A glutamate on one of the target's helices offers a binder both a negative charge and a short hydrocarbon stem, in a site otherwise rich in nonpolar side chains. The target is a bacterial addiction module antidote protein of the HigA family, and the binder is a nanobody, numbered sequentially along its chain. All structures and outcomes here are computed predictions, untested by experiment.

Target: MIHEPLHPGEIIKELCINATGLTVTQVAKKLGVDRTTFSRLINGHAGISPEMAVRLSIALETPAAMWMNLQRDFDLYKAEKRRKKLRVEKITQAAA

Starting nanobody: QVQLVESGGGLVQAGGSLRLSCAASGFIFGLGSVRWYRQAPGKEREWVAAILTNTGSTYYADSVKGRFTISRDNAKNTVYLQMNSLKPEDTAVYYCNVVKLISYRRLEYYWGQGTQVTVSA

This is the structural model for those sequences.
């Protein structure tokens, strides 16, 4: 059973704001982005772009791929919830 | 499962020093943080200091900057709060808190029982 992944923004907020005592404005400045851009990210209104993953990797000394994996898992989970609504047929066939 | 035990509290005169310890019984490294909070009687719990567990980067509330130092000993699985130049206003129960990211899916939160720090005038 796959547990629902956290919104990537919640993890970023926990590590950048809750763990540091820094404000949204201060973190946005350290990341080199607009305050609005960062606010949308941590509130779940935007996903982690590859550029943002690199910025976070520099700021938090983490692998950039880790941030992309968080976003991938979240996006894939959301897409899988719609599985029943997808009209898709198998391309493959059972061996004769 | 992580269990946390704080120690090192006690009674000290103003201007004195104490070192608090937060010993963990489980793995606390990787992406996350260890934090100290305190709560004085009749007041809300307040954040004091934090260390990011992957890098060792440290952060402090303005009220304790320059007086308190958070550090870690990875071999002992323990985080410390060195408290210098203590003031009566620092009197509180001090709590250790661990937040860790589990398998890219969830944050888990662990709290200790607290240790009393009393600073007399």
């Amino acid at each position: 059973m796959i547990h629902e992944p956290l919104h990537p923004g919640e993890i970023i907020k926990e590590l950048c704001i809750n763990a540091t005592g820094l404000t949204v404005t201060q973190v946005a400045k350290k990341l080199g982005v607009d305050r609005t851009t960062f606010s949308r990210l941590i509130n779940g209104h935007a996903g982690i772009s590859p550029e943002m993953a690199v910025r976070l990797s520099i700021a938090l000394e983490t692998p950039a791929a880790m941030w992309m994996n968080l976003q991938r898992d979240f996006d894939l989970y959301k897409a899988e919830k719609r599985r029943k609504k997808l009209r898709v047929e198998k391309i493959t066939q059972a061996a004769a | 499962q992580v269990q946390l035990v704080e120690s090192g509290g006690g009674l000290v005169q103003a201007g004195g020093s104490l070192r608090l310890s937060c010993a963990a019984s489980g793995f606390i490294f990787g992406l996350g943080s260890v934090r100290w909070y305190r709560q004085a009687p009749g007041k809300e719990r307040e954040w004091v200091a934090a260390i990011l567990t992957n890098t060792g980067s440290t952060y402090y509330a303005d009220s304790v900057k320059g007086r308190f130092t958070i550090s870690r000993d990875n071999a002992k699985n323990t985080v410390y709060l060195q408290m210098n130049s203590l003031k009566p206003e620092d009197t509180a129960v001090y709590y250790c808190n661990v937040v860790k990211l589990i398998s890219y899916r969830r944050l888990e939160y662990y709290w200790g029982q607290g240790t009393q720090v009393t600073v007399s005038a």

That glutamate, E14, starts out forming a salt bridge with the binder's R35 and a hydrogen bond with its Y109. The binder's CDR3 reaches the target's N-terminal loop, its L31 rests on the helices, and its W47 and Y59 meet the loop around target T20. Each trial alters the reference, the best design so far, which is initially this nanobody.

Trial 1 combines L31G in CDR1 with R106D in CDR3, and predicted affinity falls sharply. No reliable pose emerges. Glycine removes the side chain that lay against target L15 and M66, while aspartate reverses a charge that only grazed H3 and L6. Lost nonpolar packing is a plausible cause, but the effects cannot be separated.

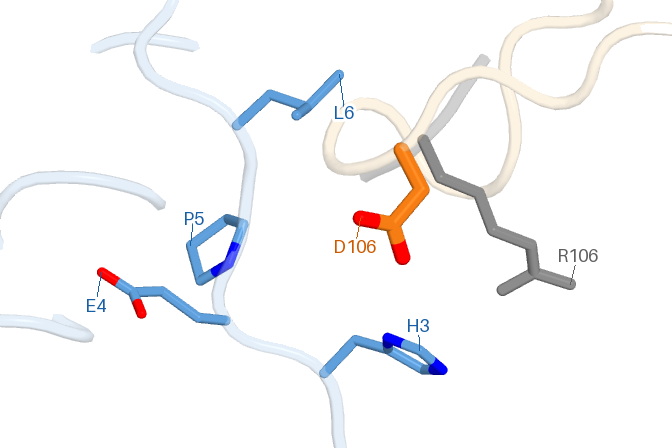
R106D beside target H3, E4, P5 and L6, with the old side chain gray, the new one orange and target residues blue. Only one of the repeated predictions is pictured each time, with dashes for its possible hydrogen bonds; the text counts only contacts that most of the models share.

Trial 2 makes R105G and R106S in CDR3, and the modelled interface improves. Position 105 gives up a hydrogen bond to the backbone of target H3 but keeps its backbone-to-backbone bond with L6, which needs no side chain. Binder Y104 shifts from M66 and L70 to I2, while L107 gains I11 and L31 gains T62. Shedding the bulky arginines may let the loop settle differently. This design becomes the reference.

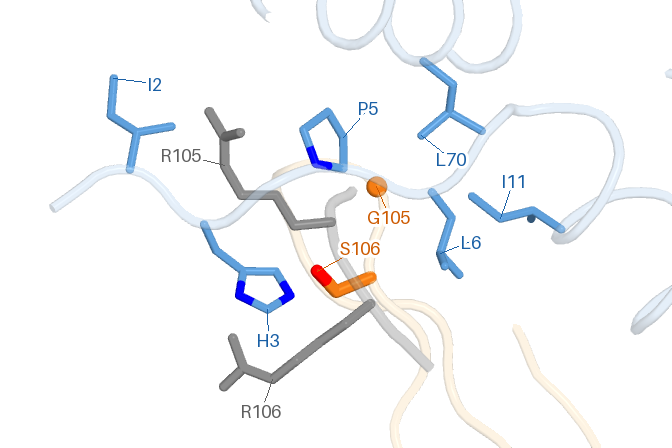
R105G and R106S with target I2, H3, P5, L6, I11 and L70.

With Y59F in CDR2 and S106R in CDR3, trial 3 raises predicted affinity. Phenylalanine keeps the contact with target T20 and adds L22, a nonpolar neighbour that may suit a ring without a hydroxyl. The restored arginine packs against H3, and binder N54 and T55 gain contacts with the E61 backbone and L60, respectively. Both substitutions are carried forward, leaving R105G as the lasting change from trial 2.

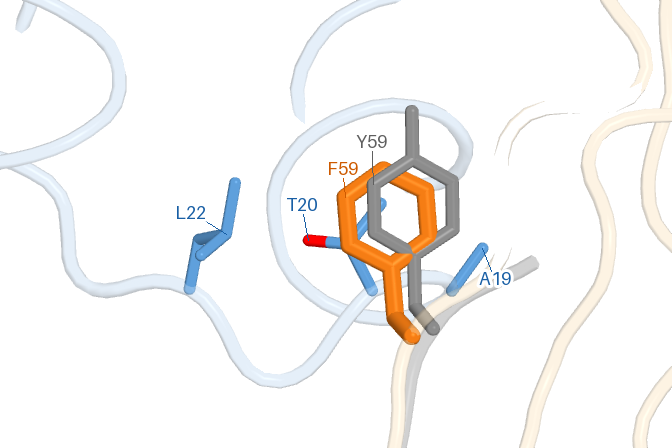
Y59F with target A19, T20 and L22.

In trial 4, S33T in CDR1 and G105D in CDR3 make the modelled interface deteriorate. Threonine sits more firmly against target A19. Aspartate preserves the backbone bond to L6 and meets P5 and L70, but brings its negative charge close to the target's D73. Repulsion may outweigh the added packing, and binder T55 also loses L60.

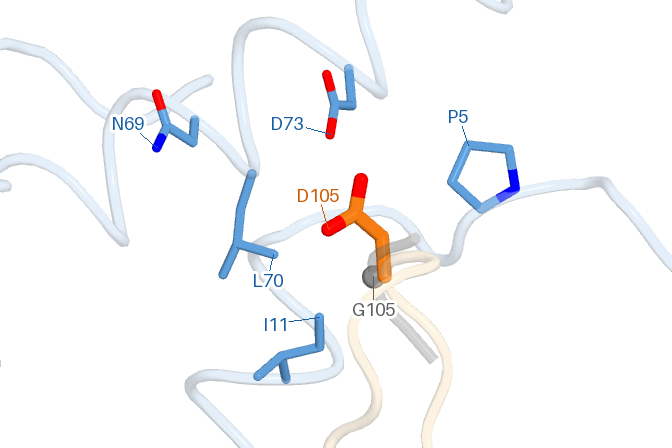
G105D with target P5, I11, N69, L70 and D73.

Trial 5 puts S33I and G105L at the same positions, a pairing predicted to be very harmful. The binder has no dependable pose. Large side chains replace a serine that skimmed target A19 and a glycine bonded to L6 through its backbone, so crowding at either is possible.

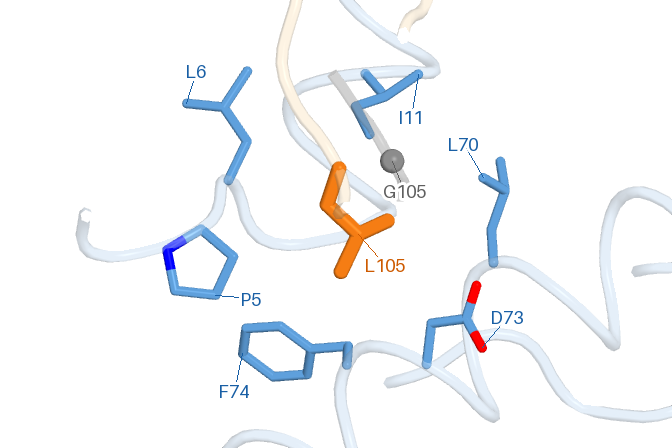
G105L with target P5, L6, I11, L70, D73 and F74.

Trial 6 introduces V34T in CDR1 and S103A in CDR3, and predicted affinity rises. Neither position makes steady contact with the target, before or after. Elsewhere, binder W47 gains A19 and L101 gains L70, while N54 loses its hydrogen bond to the L60 backbone. The benefit is presumably indirect, and both substitutions enter the reference.

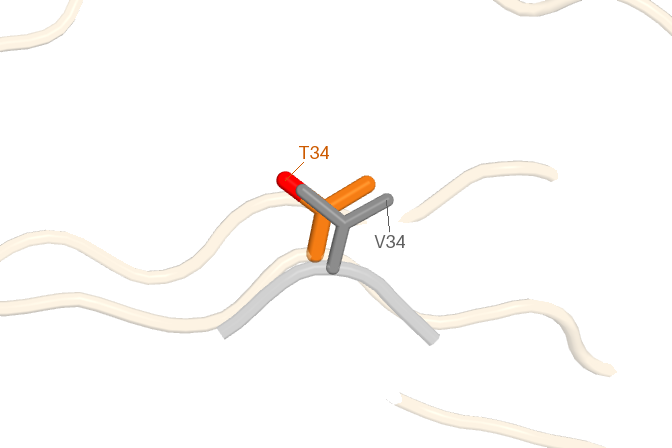
V34T, with no target residue near enough to be drawn.

The L52I and E108D substitutions of trial 7, in CDR2 and CDR3, are predicted to be harmless, though they bring no gain and are not kept. Leucine brushed target L15 and L60, and isoleucine brushes only L15. Neither acid at 108 engages the target steadily, so little changes at the interface.

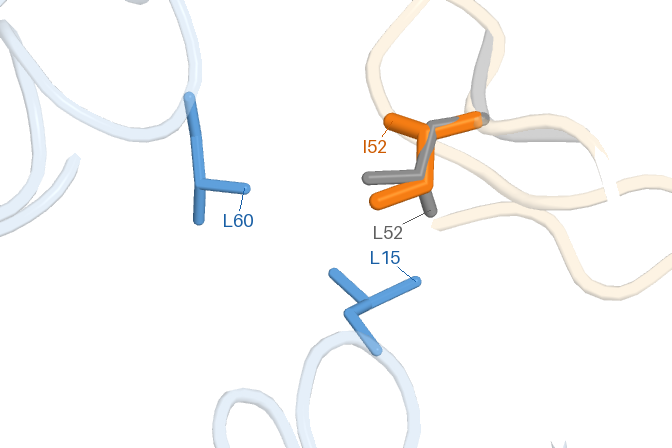
L52I with target L15 and L60.

When trial 8 pairs L52I with F29S in CDR1, predicted affinity falls. Isoleucine again makes only glancing contact, now with target L15 and T20, and position 29 has no stable target contact in either form. Since L52I was tolerated before, suspicion falls on F29S. The phenylalanine may support the shape of CDR1, though the contacts cannot show this.

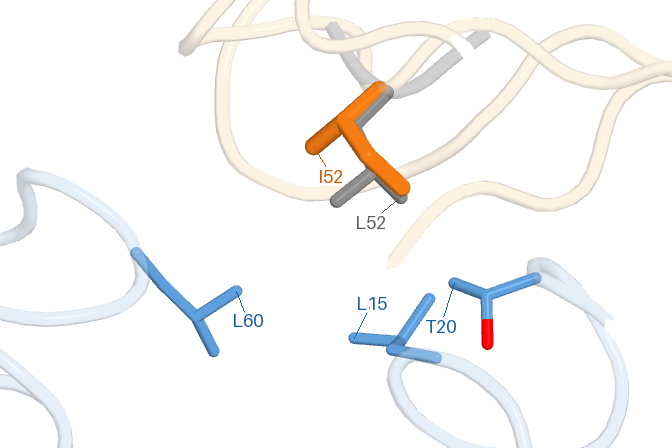
L52I with target L15, T20 and L60.

Trial 9 joins F59Y to L107F in CDR3, and the modelled interface deteriorates markedly. Tyrosine loses target L22. The ring at 107 keeps L6, I11 and E14 and adds L15, yet binder R35 loses a hydrogen bond to the E14 backbone, W47 loses A19 and T55 loses L60. The larger ring may displace the binder, although the returning hydroxyl at 59 could also be responsible.

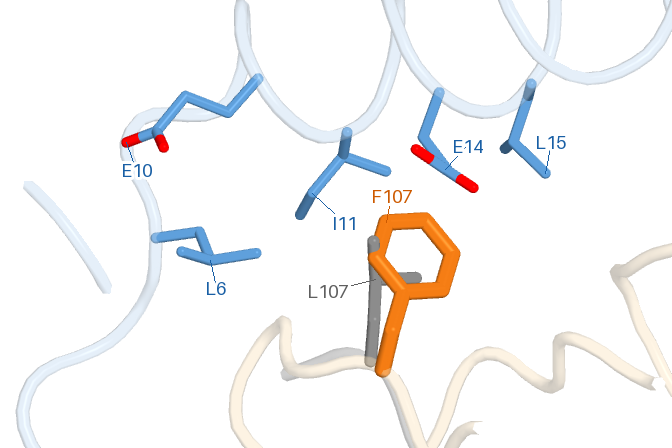
L107F with target L6, E10, I11, E14 and L15.

In trial 10, L52I and the CDR3 substitution I102T leave predicted affinity essentially unchanged. Position 52 still lightly touches target L15 and L60, and position 102 has no persistent contact with either side chain. Binder R106 picks up E4 without evident benefit, and the reference stands.

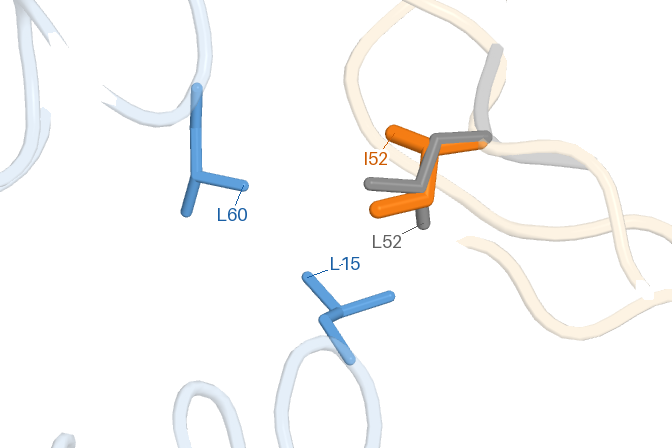
L52I with target L15 and L60.

Trial 11 places L101R and Y104D in CDR3 and is predicted to be strongly harmful. Leucine packed against target I11, M66 and L70, whereas arginine retains only L70, probably because this nonpolar patch offers little to a charged group. Aspartate replaces a tyrosine that skirted P5 and the acidic D73, and may add a penalty of its own.

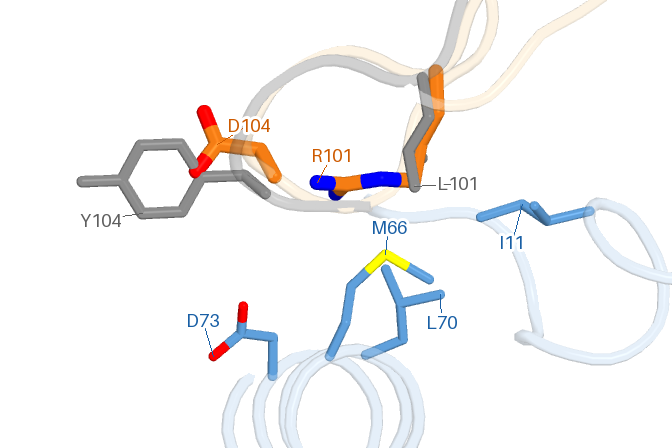
L101R and Y104D with target I11, M66, L70 and D73.

After L31R and the CDR3 substitution V99T in trial 12, predicted affinity falls steeply. The reference's leucine nestles among target L15, T62 and W67, but arginine leaves them for P63 and M66, as a charge avoiding burial might. Threonine packs more closely on E14 than valine did, while binder R35 loses its bond to that residue's backbone.

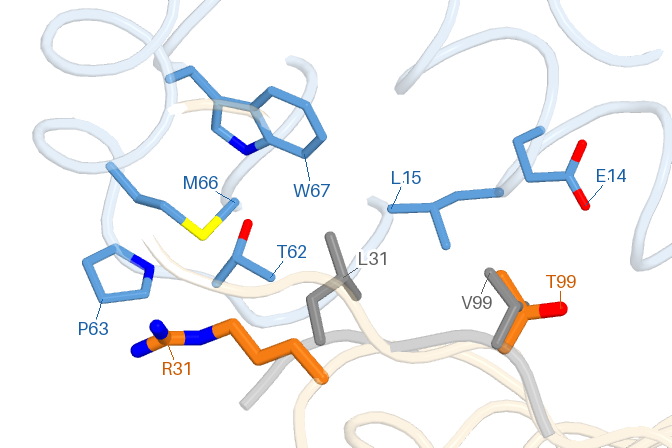
L31R and V99T with target E14, L15, T62, P63, M66 and W67.

Trial 13 tests T55S and F59Y, both in CDR2, and the modelled interface deteriorates severely. Without threonine's methyl group, position 55 loses target L60 and only grazes E61. Tyrosine again loses L22, and binder R35 and W47 again lose the E14 backbone and A19. The repetition suggests that phenylalanine suits 59 better, though the substitution is not tested alone.

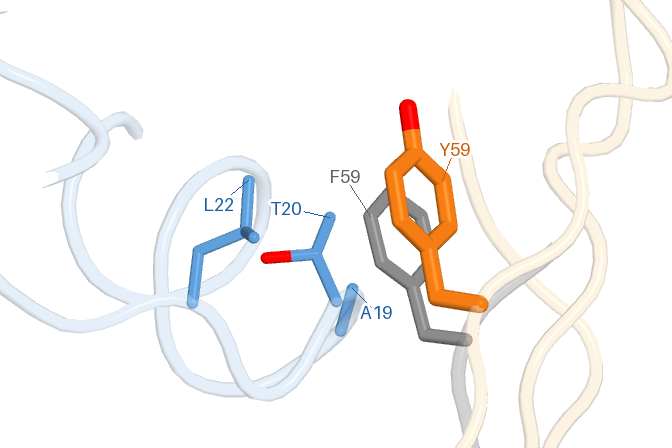
F59Y with target A19, T20 and L22.

Trial 14 makes L31M and, in CDR3, Y109S, with a large fall in predicted affinity. Methionine stays in the nonpolar patch, keeping target L15 and T62 and trading W67 for L60 and M66. Serine loses both the hydrogen bond and the packing that tyrosine gave E14, and binder R35 loses its backbone bond there too. Weakened recognition of the glutamate seems the likelier cause.

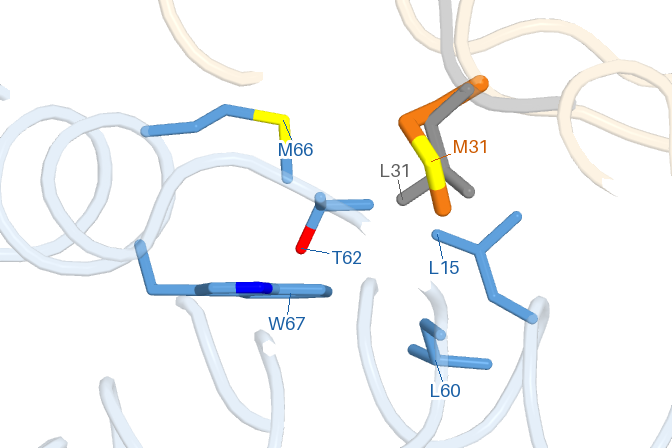
L31M with target L15, L60, T62, M66 and W67.

The combination in trial 15, L31W with A50M in CDR2, is predicted to be highly harmful. No trustworthy pose is found. Tryptophan must fit where leucine met target L15, T62 and W67, and methionine where alanine just reached A19. Either may be too large.

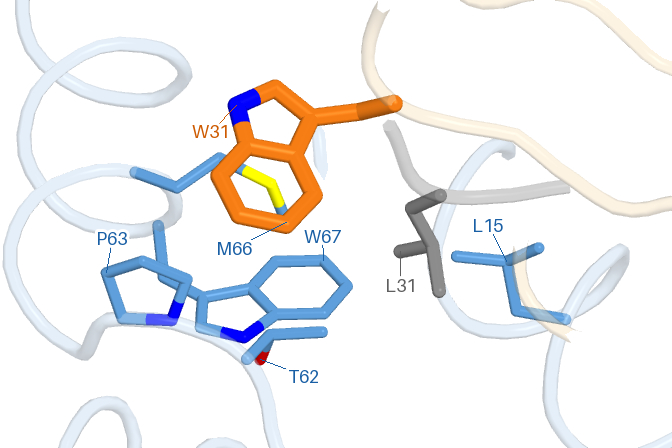
L31W with target L15, T62, P63, M66 and W67.

Trial 16 brings together A50I and Y104W, and the modelled interface deteriorates greatly. Isoleucine packs on target A19, but the neighbouring framework residue W47 loses both A19 and T20, and R35 loses the E14 backbone. Tryptophan at 104 makes only fleeting contact with M1, P5 and D73. Extra bulk at 50 may push the target's loop away from a more useful partner.

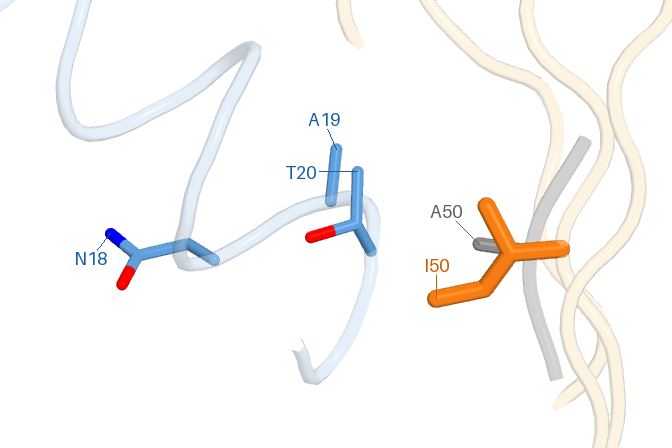
A50I with target N18, A19 and T20.

The best design is the reference from trial 6, carrying V34T, Y59F, S103A and R105G. Its interface is confidently modelled, and its predicted affinity is far above that of the starting nanobody.

Final nanobody: QVQLVESGGGLVQAGGSLRLSCAASGFIFGLGSTRWYRQAPGKEREWVAAILTNTGSTFYADSVKGRFTISRDNAKNTVYLQMNSLKPEDTAVYYCNVVKLIAYGRLEYYWGQGTQVTVSA

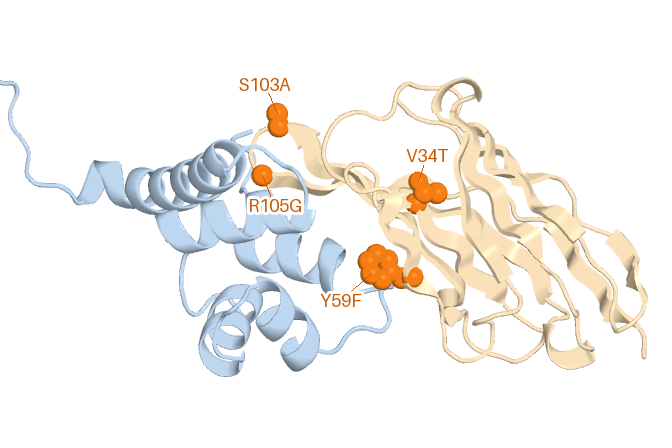
The final complex, with the target pale blue, the binder pale orange and side chains that differ from the start as orange spheres.

The predictions favor a binder that holds target E14 with a salt bridge and backbone hydrogen bond from R35, plus a hydrogen bond and ring packing from Y109. Around this polar centre they favor leucines: binder L31 against L15, T62 and W67, L101 against I11, M66 and L70, and L107 against L6, I11 and E14. The target's loop from A19 to L22 suits the aromatic W47 and F59, while N54 and T55 engage the L60 and E61 region. In CDR3, glycine at 105 supplies the backbone bond to L6, and R106 lies against H3.

Because substitutions came in pairs, the cautions are inferences. The predictions argue against charge at binder positions 31 and 101, acid near target D73, added bulk at 31, 33, 50, 105 and 107, a ring hydroxyl at 59, and trimming F29, L31, T55 or Y109. Extra contact at one position is often accompanied by losses elsewhere, so the favored side chain is one that fits while leaving its neighbours' contacts intact.